# Fitting a minibinder to an abasic site processing protein

The binder covers a surface made mostly of loops, along with a short stretch of strand and the edge of a helix. Here, on an abasic site processing protein from Pseudomonadota, arginines and lysines lie among prolines, isoleucines, glutamines and a tryptophan. All structures and outcomes that follow come from computation, and none from experiment.

Target sequence: MCLNYKAGSKEIVAGLTGADIDGASSWSDEIWQDYAAPVIRAGQGGAPELIVGTYGMVPRRIQQPDIRQSTMNARAETIASKPAYSRQWHTVQTCLLPTQWFYEPNYESGFAERWAIGMADDQPFCVAGIWKPWTEEDGSCTFSFAQITINADGHPLMNLFHKPGEEKRSLVIVPRSQYRHWLNIDSPQAARAILALYPAGLMKAWRATKGRRTRPMPVSLF

Starting binder, 63 residues forming two helices: MDDDDDDADDREDEMEILLEFIAEEIRALRKAARKKGGDPDEIRFLIRAIRRLLSALEKIARR

The two are predicted to dock like this:
Amino acid sequence: MCLNYKAGSKEIVAGLTGADIDGASSWSDEIWQDYAAPVIRAGQGGAPELIVGTYGMVPRRIQQPDIRQSTMNARAETIASKPAYSRQWHTVQTCLLPTQWFYEPNYESGFAERWAIGMADDQPFCVAGIWKPWTEEDGSCTFSFAQITINADGHPLMNLFHKPGEEKRSLVIVPRSQYRHWLNIDSPQAARAILALYPAGLMKAWRATKGRRTRPMPVSLF
Amino acid sequence: MDDDDDDADDREDEMEILLEFIAEEIRALRKAARKKGGDPDEIRFLIRAIRRLLSALEKIARR
């Protein structure tokens, strides 16, 4: 499961997606749980539109530190039935998540080692996701998102990651030719037809330095 | 879409999400409690997490 990724600069996101980037928008270099990140949804005329959302399908009031479960990754097999995702899935609130590379643990050494995974040509890409607006307690509007995952047991690159003996998962890398189609999909059935493994020969992986989570842990909900 | 329906749907979704978090923490607690040579600190940590989640659920239910 992907716990963090590198989204790219405003210039990278604009060039990749064609979306206009508001000068006030900002996000960290590495995106961790509850961090702000660029999210591309369908805007006017179905054109790519940037919003800034937080990683994990929850509003601020239920962002919980130190629990085992997160909502950052939605398994395609259960997305239609899980409370965090089912309503957004059935209403086809699809999004693209700009990515330079994402991180996965490799256990070949007997210990978890952080590896980066991206395109063999070093170009940025988008992964498939779903998004949701929330009205927060103070009346402000925020956005959240989750990445969609699929089984990768048979994928020759992605099956090298995660703990031995556990099911292998992959994010859904959306081919650039399908960006507009994905953003404007009109049914869950059509969306599911897009969810495919990306060719391993077009991807690469490398050993990465340990990432740092630089934001304070959320406080308890007393 | 009707704004009242959207607010009720959001509240329902938030409560169900918290209930799933609680269920997973309870599964972890049951596993920790059954483990021979179990770690009392792990059990205490899980109980505290469940209490925080129940408090969040109660607050949303009153909203």

Mutations always refer to the binder. Each variant is compared with the parent sequence, the best design up to that point.

## The first helix

What does D9N/I17V/E42L do? The binder's Asp9 forms a salt bridge with target Arg87, Ile17 lies against target Ile62, Pro83 and Ala84, and Glu42 has no steady partner.

Prediction: The variant scores level with the parent sequence and is set aside. Asn9 gives up the salt bridge and Val17 loses Ile62, while binder Asp13 gains target Lys132 and Trp134, perhaps in compensation.

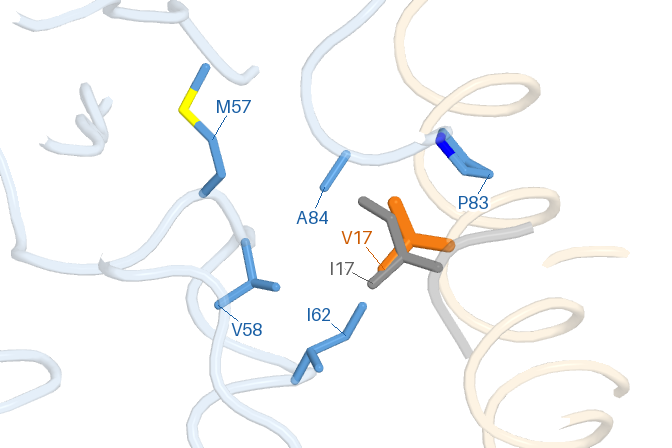
I17V near Ile62, Pro83 and Ala84, with the old side chain gray, the new one orange and target residues blue. Throughout, dashed lines are the polar contacts of just the one model drawn; the text goes by what most predictions agree on, which may be fewer bonds.

What about E25S, which shortens a glutamate resting against target Ile67 and Arg68?

Prediction: Predicted affinity rises, and E25S is carried forward. Ser25 hydrogen-bonds to target Gln69, and binder Phe45 now meets Ile67 and Arg68. A small polar side chain may let this target loop settle against both helices.

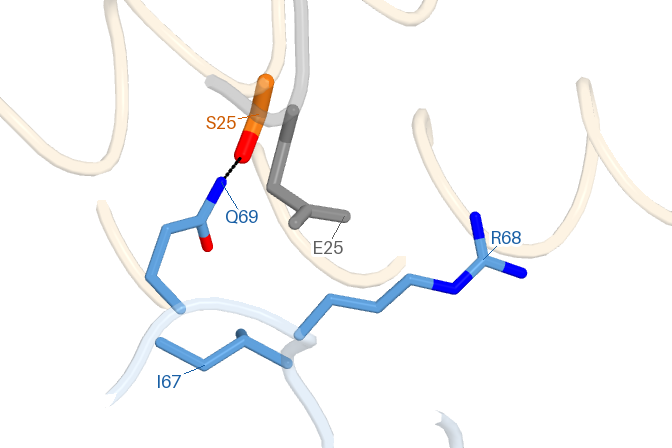
E25S beside target Ile67, Arg68 and Gln69.

The binder's Asp13 pairs with target Arg87 and Lys132 and touches Trp134. How does D13P fare?

Prediction: It scores far below the parent sequence, with no reliable placement on the target. Proline removes the charge and probably distorts the helix as well.

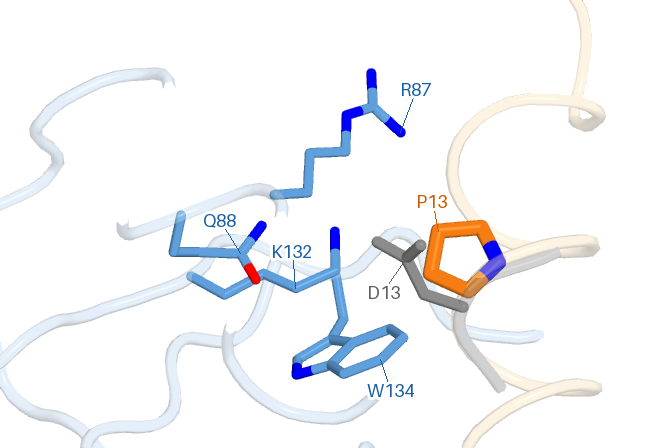
D13P with target Arg87, Lys132 and Trp134.

What happens with the aromatic mutations D10W/D13W/I17F? Besides Asp13, they replace binder Asp10, which engages target Lys132, Trp134 and the Thr135 backbone, and Ile17, which covers target Pro83 and Ala84.

Prediction: They are expected to hurt greatly, and no trustworthy complex emerges. Lost salt bridges and crowding are both plausible causes.

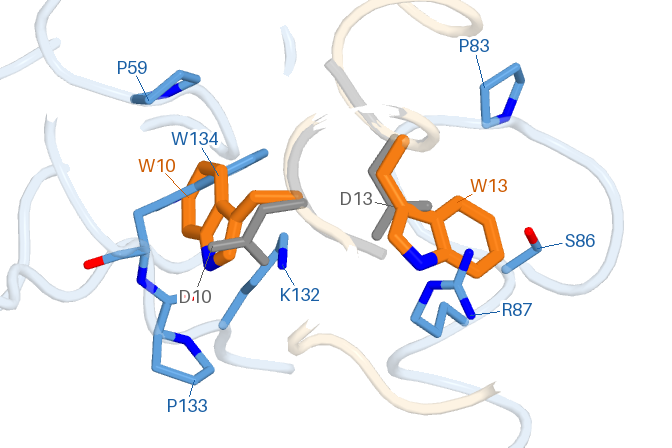
D13W and D10W, laid onto the earlier pose, near target Arg87, Lys132 and Trp134.

Binder Glu24 leans on target Gln69. Does the nonpolar replacement E24L matter?

Prediction: Predicted affinity falls. Leu24 still touches Gln69, but binder Arg52 loses its hydrogen bond to the target's Asp66 backbone, and binder Ile60 leaves target Arg61. The cost may lie in these shifts along the second helix.

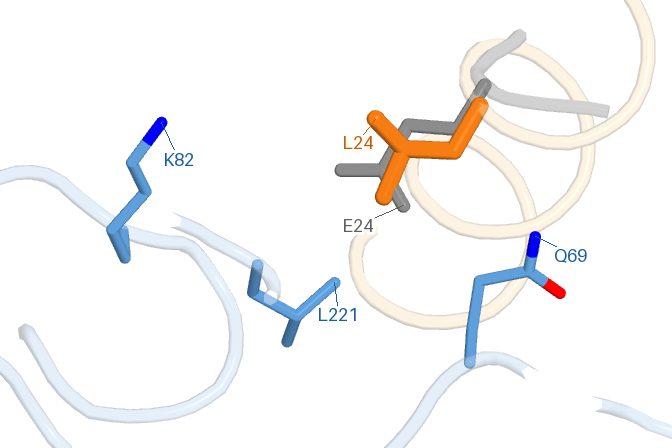
E24L near target Gln69 and Lys82.

## Both helices and the target's loops

What follows from D13P/L18H/R52E? Asp13 bridges target Arg87 and Lys132, Leu18 touches target Ile62, and Arg52 holds the backbone of target Asp66.

Prediction: The variant scores far below the parent sequence. The binder adopts another pose, with Glu52 against target Pro156 and the other new residues grazing target Ala193 and Ala196. D13P alone is very damaging, so it could account for the loss.

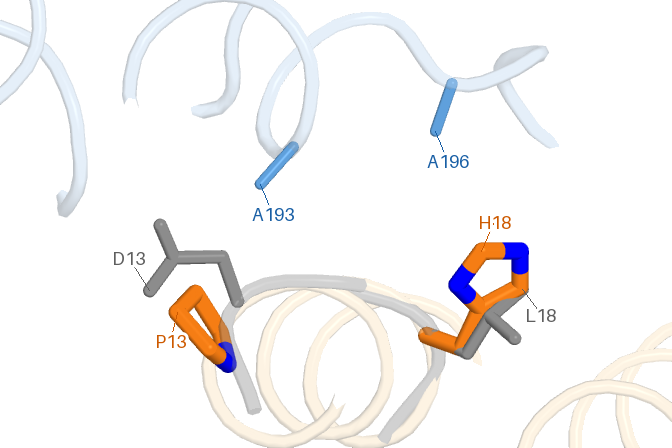
D13P and L18H near target Ala193 and Ala196, with the old binder laid onto the new pose.

Binder Leu53 sits against target Ile67. What does the shorter side chain of L53V change?

Prediction: It is expected to hurt. Val53 scarcely reaches Ile67, and binder Phe45 loses that contact too. Leucine's extra reach, and its greater comfort in a helix, probably matter here.

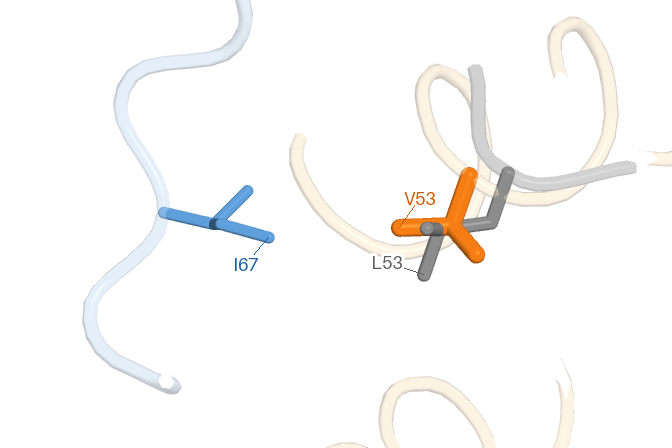
L53V beside target Ile67.

How about I17Y/S25L/A49N? It enlarges Ile17 at target Pro83 and Ala84, Ser25 at target Gln69, and Ala49 at target Ile67.

Prediction: Predicted affinity falls steeply, and the binder's position becomes uncertain. Leucine cannot make serine's side-chain hydrogen bond and tyrosine may be too bulky, but the effects cannot be separated.

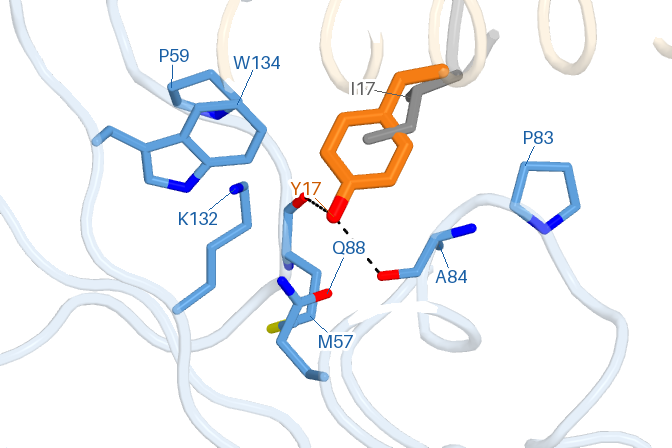
I17Y among target Pro83, Ala84 and Trp134.

And D9E/E16G/A49Y? Asp9 pairs with target Arg87, Glu16 touches target Pro83, and Ala49 meets target Ile67.

Prediction: This variant scores above the parent sequence and replaces it. Glu9 keeps the salt bridge, while Gly16 hardly meets Pro83. Tyr49 spreads over target Ile67, Arg68, Gln69 and Phe222, hydrogen-bonding to Gln69 and the loop's backbone. These contacts may explain the gain, though no mutation is tested alone.

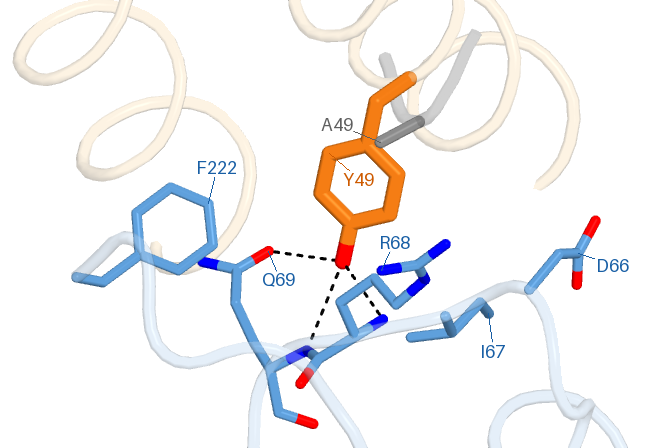
A49Y with target Ile67, Arg68, Gln69 and Phe222.

Binder Ala28 touches target Phe222. What does adding a charge through A28E do?

Prediction: Predicted affinity holds steady, and Ala28 stays. Glu28 finds no lasting partner, suggesting that this contact with Phe222 contributes little.

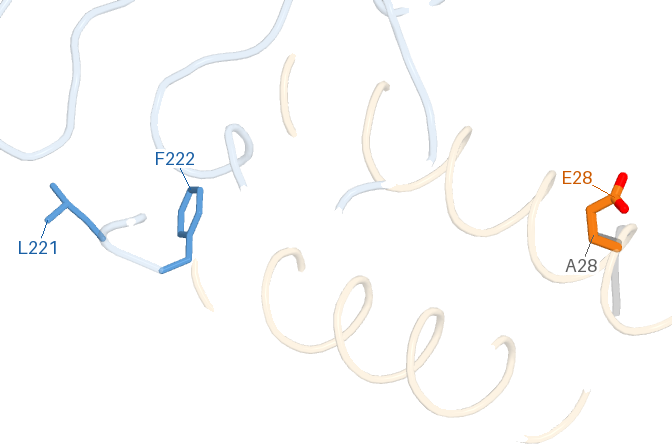
A28E near target Leu221 and Phe222.

Binder Glu14 lies on target Pro59 and Ile62 and forms a salt bridge with Arg61. What comes of E14M?

Prediction: It scores about the same and is not adopted. Met14 contacts the same residues and target Trp134, so broader packing may simply offset the lost salt bridge.

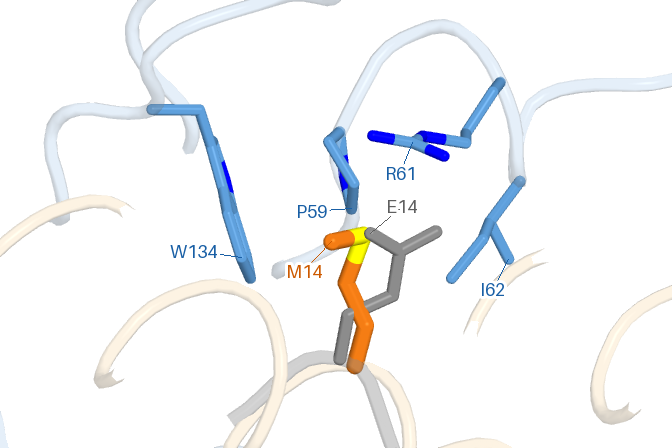
E14M among target Pro59, Arg61, Ile62 and Trp134.

What is the effect of E9A/E24R/S25A, given that Glu9 pairs with target Arg87 while Glu24 and Ser25 hydrogen-bond to target Gln69?

Prediction: The combination is expected to hurt badly. Arg24 keeps a bond to Gln69, but Ala9 loses the salt bridge and Ala25 loses steady contact. Binder Phe21 and Phe45 also shift their contacts, so a disturbed fit along this loop is a possible cause.

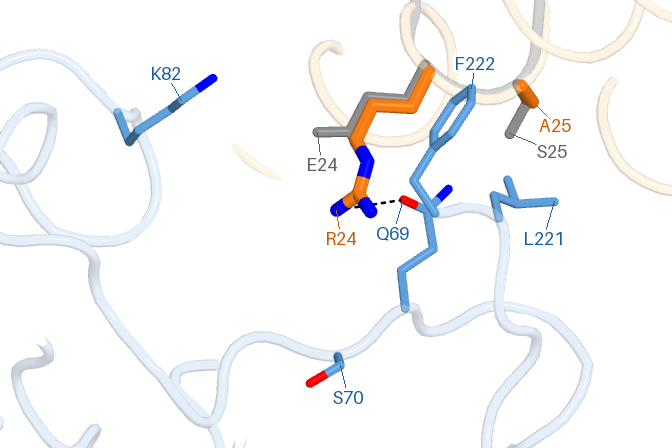
E24R and S25A near target Gln69, Lys82 and Phe222.

## Around target Arg61 and the adjoining loop

What does E14M/A56S/R63M do? Glu14 pairs with target Arg61, Ala56 has no steady contact, and the binder's terminal Arg63 sits close to that same arginine.

Prediction: Predicted affinity rises, and all three mutations are carried forward. Met14 again lies against target Pro59, Arg61, Ile62 and Trp134, Ser56 only brushes the loop, and Met63 rests on Arg61. Because E14M alone is neutral, the gain appears to need at least one companion, plausibly through relief of repulsion between the arginines.

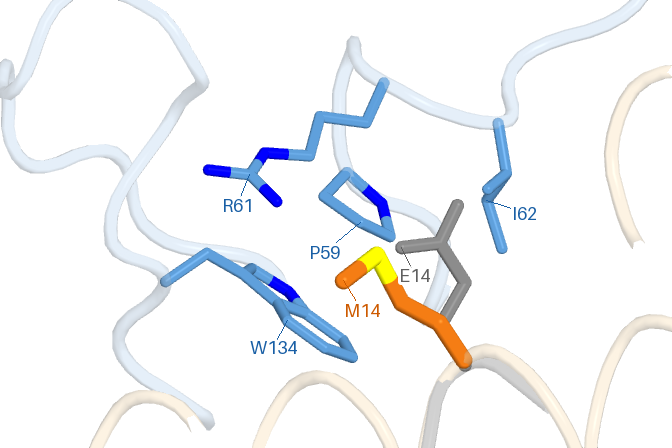
E14M with target Pro59, Arg61, Ile62 and Trp134.

How does E12F/Y49F/I60L fare? Glu12 pairs with target Arg87, Tyr49 hydrogen-bonds to target Gln69 and the Arg68 backbone, and Ile60 touches target Arg61 and Ile62.

Prediction: It scores far below the parent sequence. Phe12 only skims Arg87, Phe49 keeps some packing but has no hydroxyl for hydrogen bonding, and Leu60 disengages. Any of these losses could contribute.

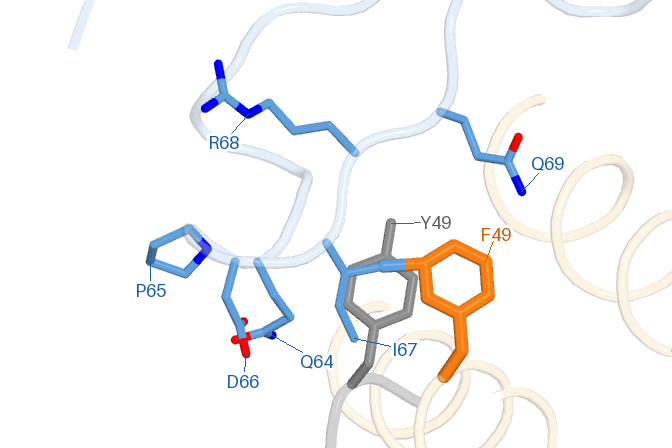
Y49F beside target Ile67, Arg68 and Gln69.

## The amino terminus and target Arg87

What if E9K reverses the charge of Glu9, a salt-bridge partner of target Arg87?

Prediction: It is expected to make little difference, and Glu9 stays. Lys9 still lies against Arg87 despite their like charges, perhaps because binder Glu12 and Asp13 already satisfy that arginine.

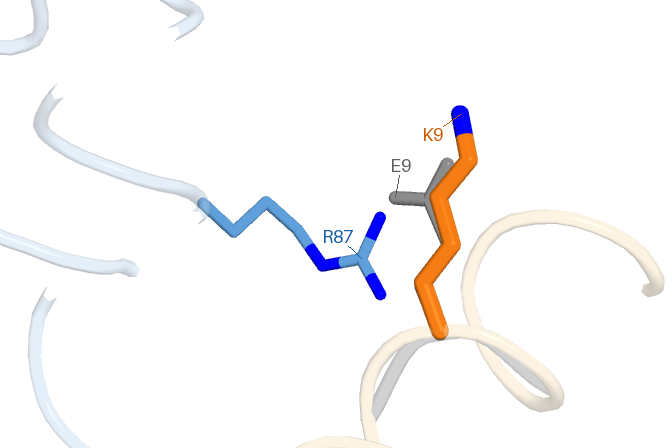
E9K beside target Arg87.

Binder Asp4 makes no steady contact with the target. Does lengthening it with D4E change anything?

Prediction: Predicted affinity is essentially unchanged, so the parent sequence stands. Glu4 likewise finds no partner, probably because it lies too far away.

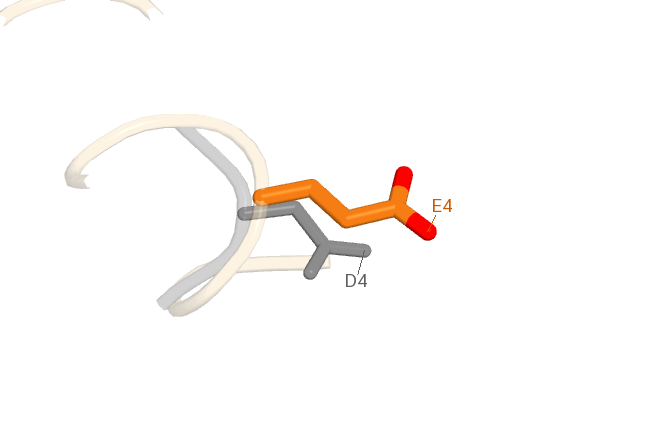
D4E, with no target residue near enough to draw.

## The whole interface

The best design carries D9E/E14M/E16G/E25S/A49Y/A56S/R63M, and its predicted affinity is far above that of the starting binder.

Final sequence: MDDDDDDAEDREDMMGILLEFIAESIRALRKAARKKGGDPDEIRFLIRYIRRLLSSLEKIARM

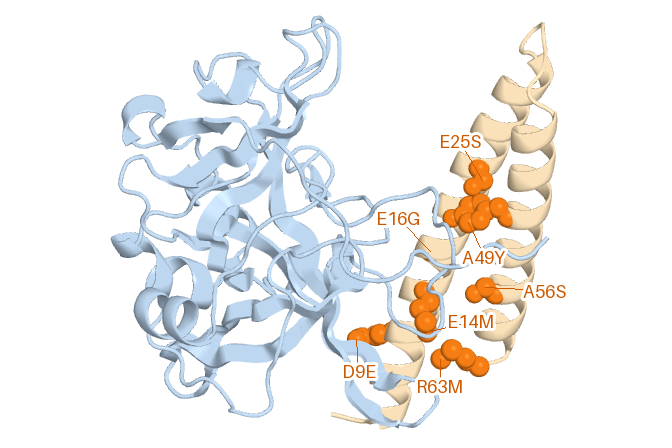
The final complex, with the target pale blue, the binder pale orange and side chains that differ from the start as orange spheres.

The predictions favor a binder that meets the target's basic residues with acids: Asp10 and Asp13 at target Lys132, Glu12 and Asp13 at target Arg87, and Glu20 at target Lys82. Binder positions 4, 9 and 28 are more forgiving, and position 14 accepts glutamate or methionine.

Along the target loop from Val58 to Thr71, they favor nonpolar packing from binder Ile17, Leu18, Phe21, Phe45, Leu53 and Ile60. They also favor well-placed hydroxyls, with a small serine at 25 and a tyrosine at 49 both reaching target Gln69, and apparently an uncharged residue at 63 beside target Arg61.

They argue against proline at 13, leucine at 24 and valine at 53. Aromatics at 10, 13 and 17, and loss of the hydroxyl from Ser25 or Tyr49, also look unfavorable, although that evidence comes only from combined mutations.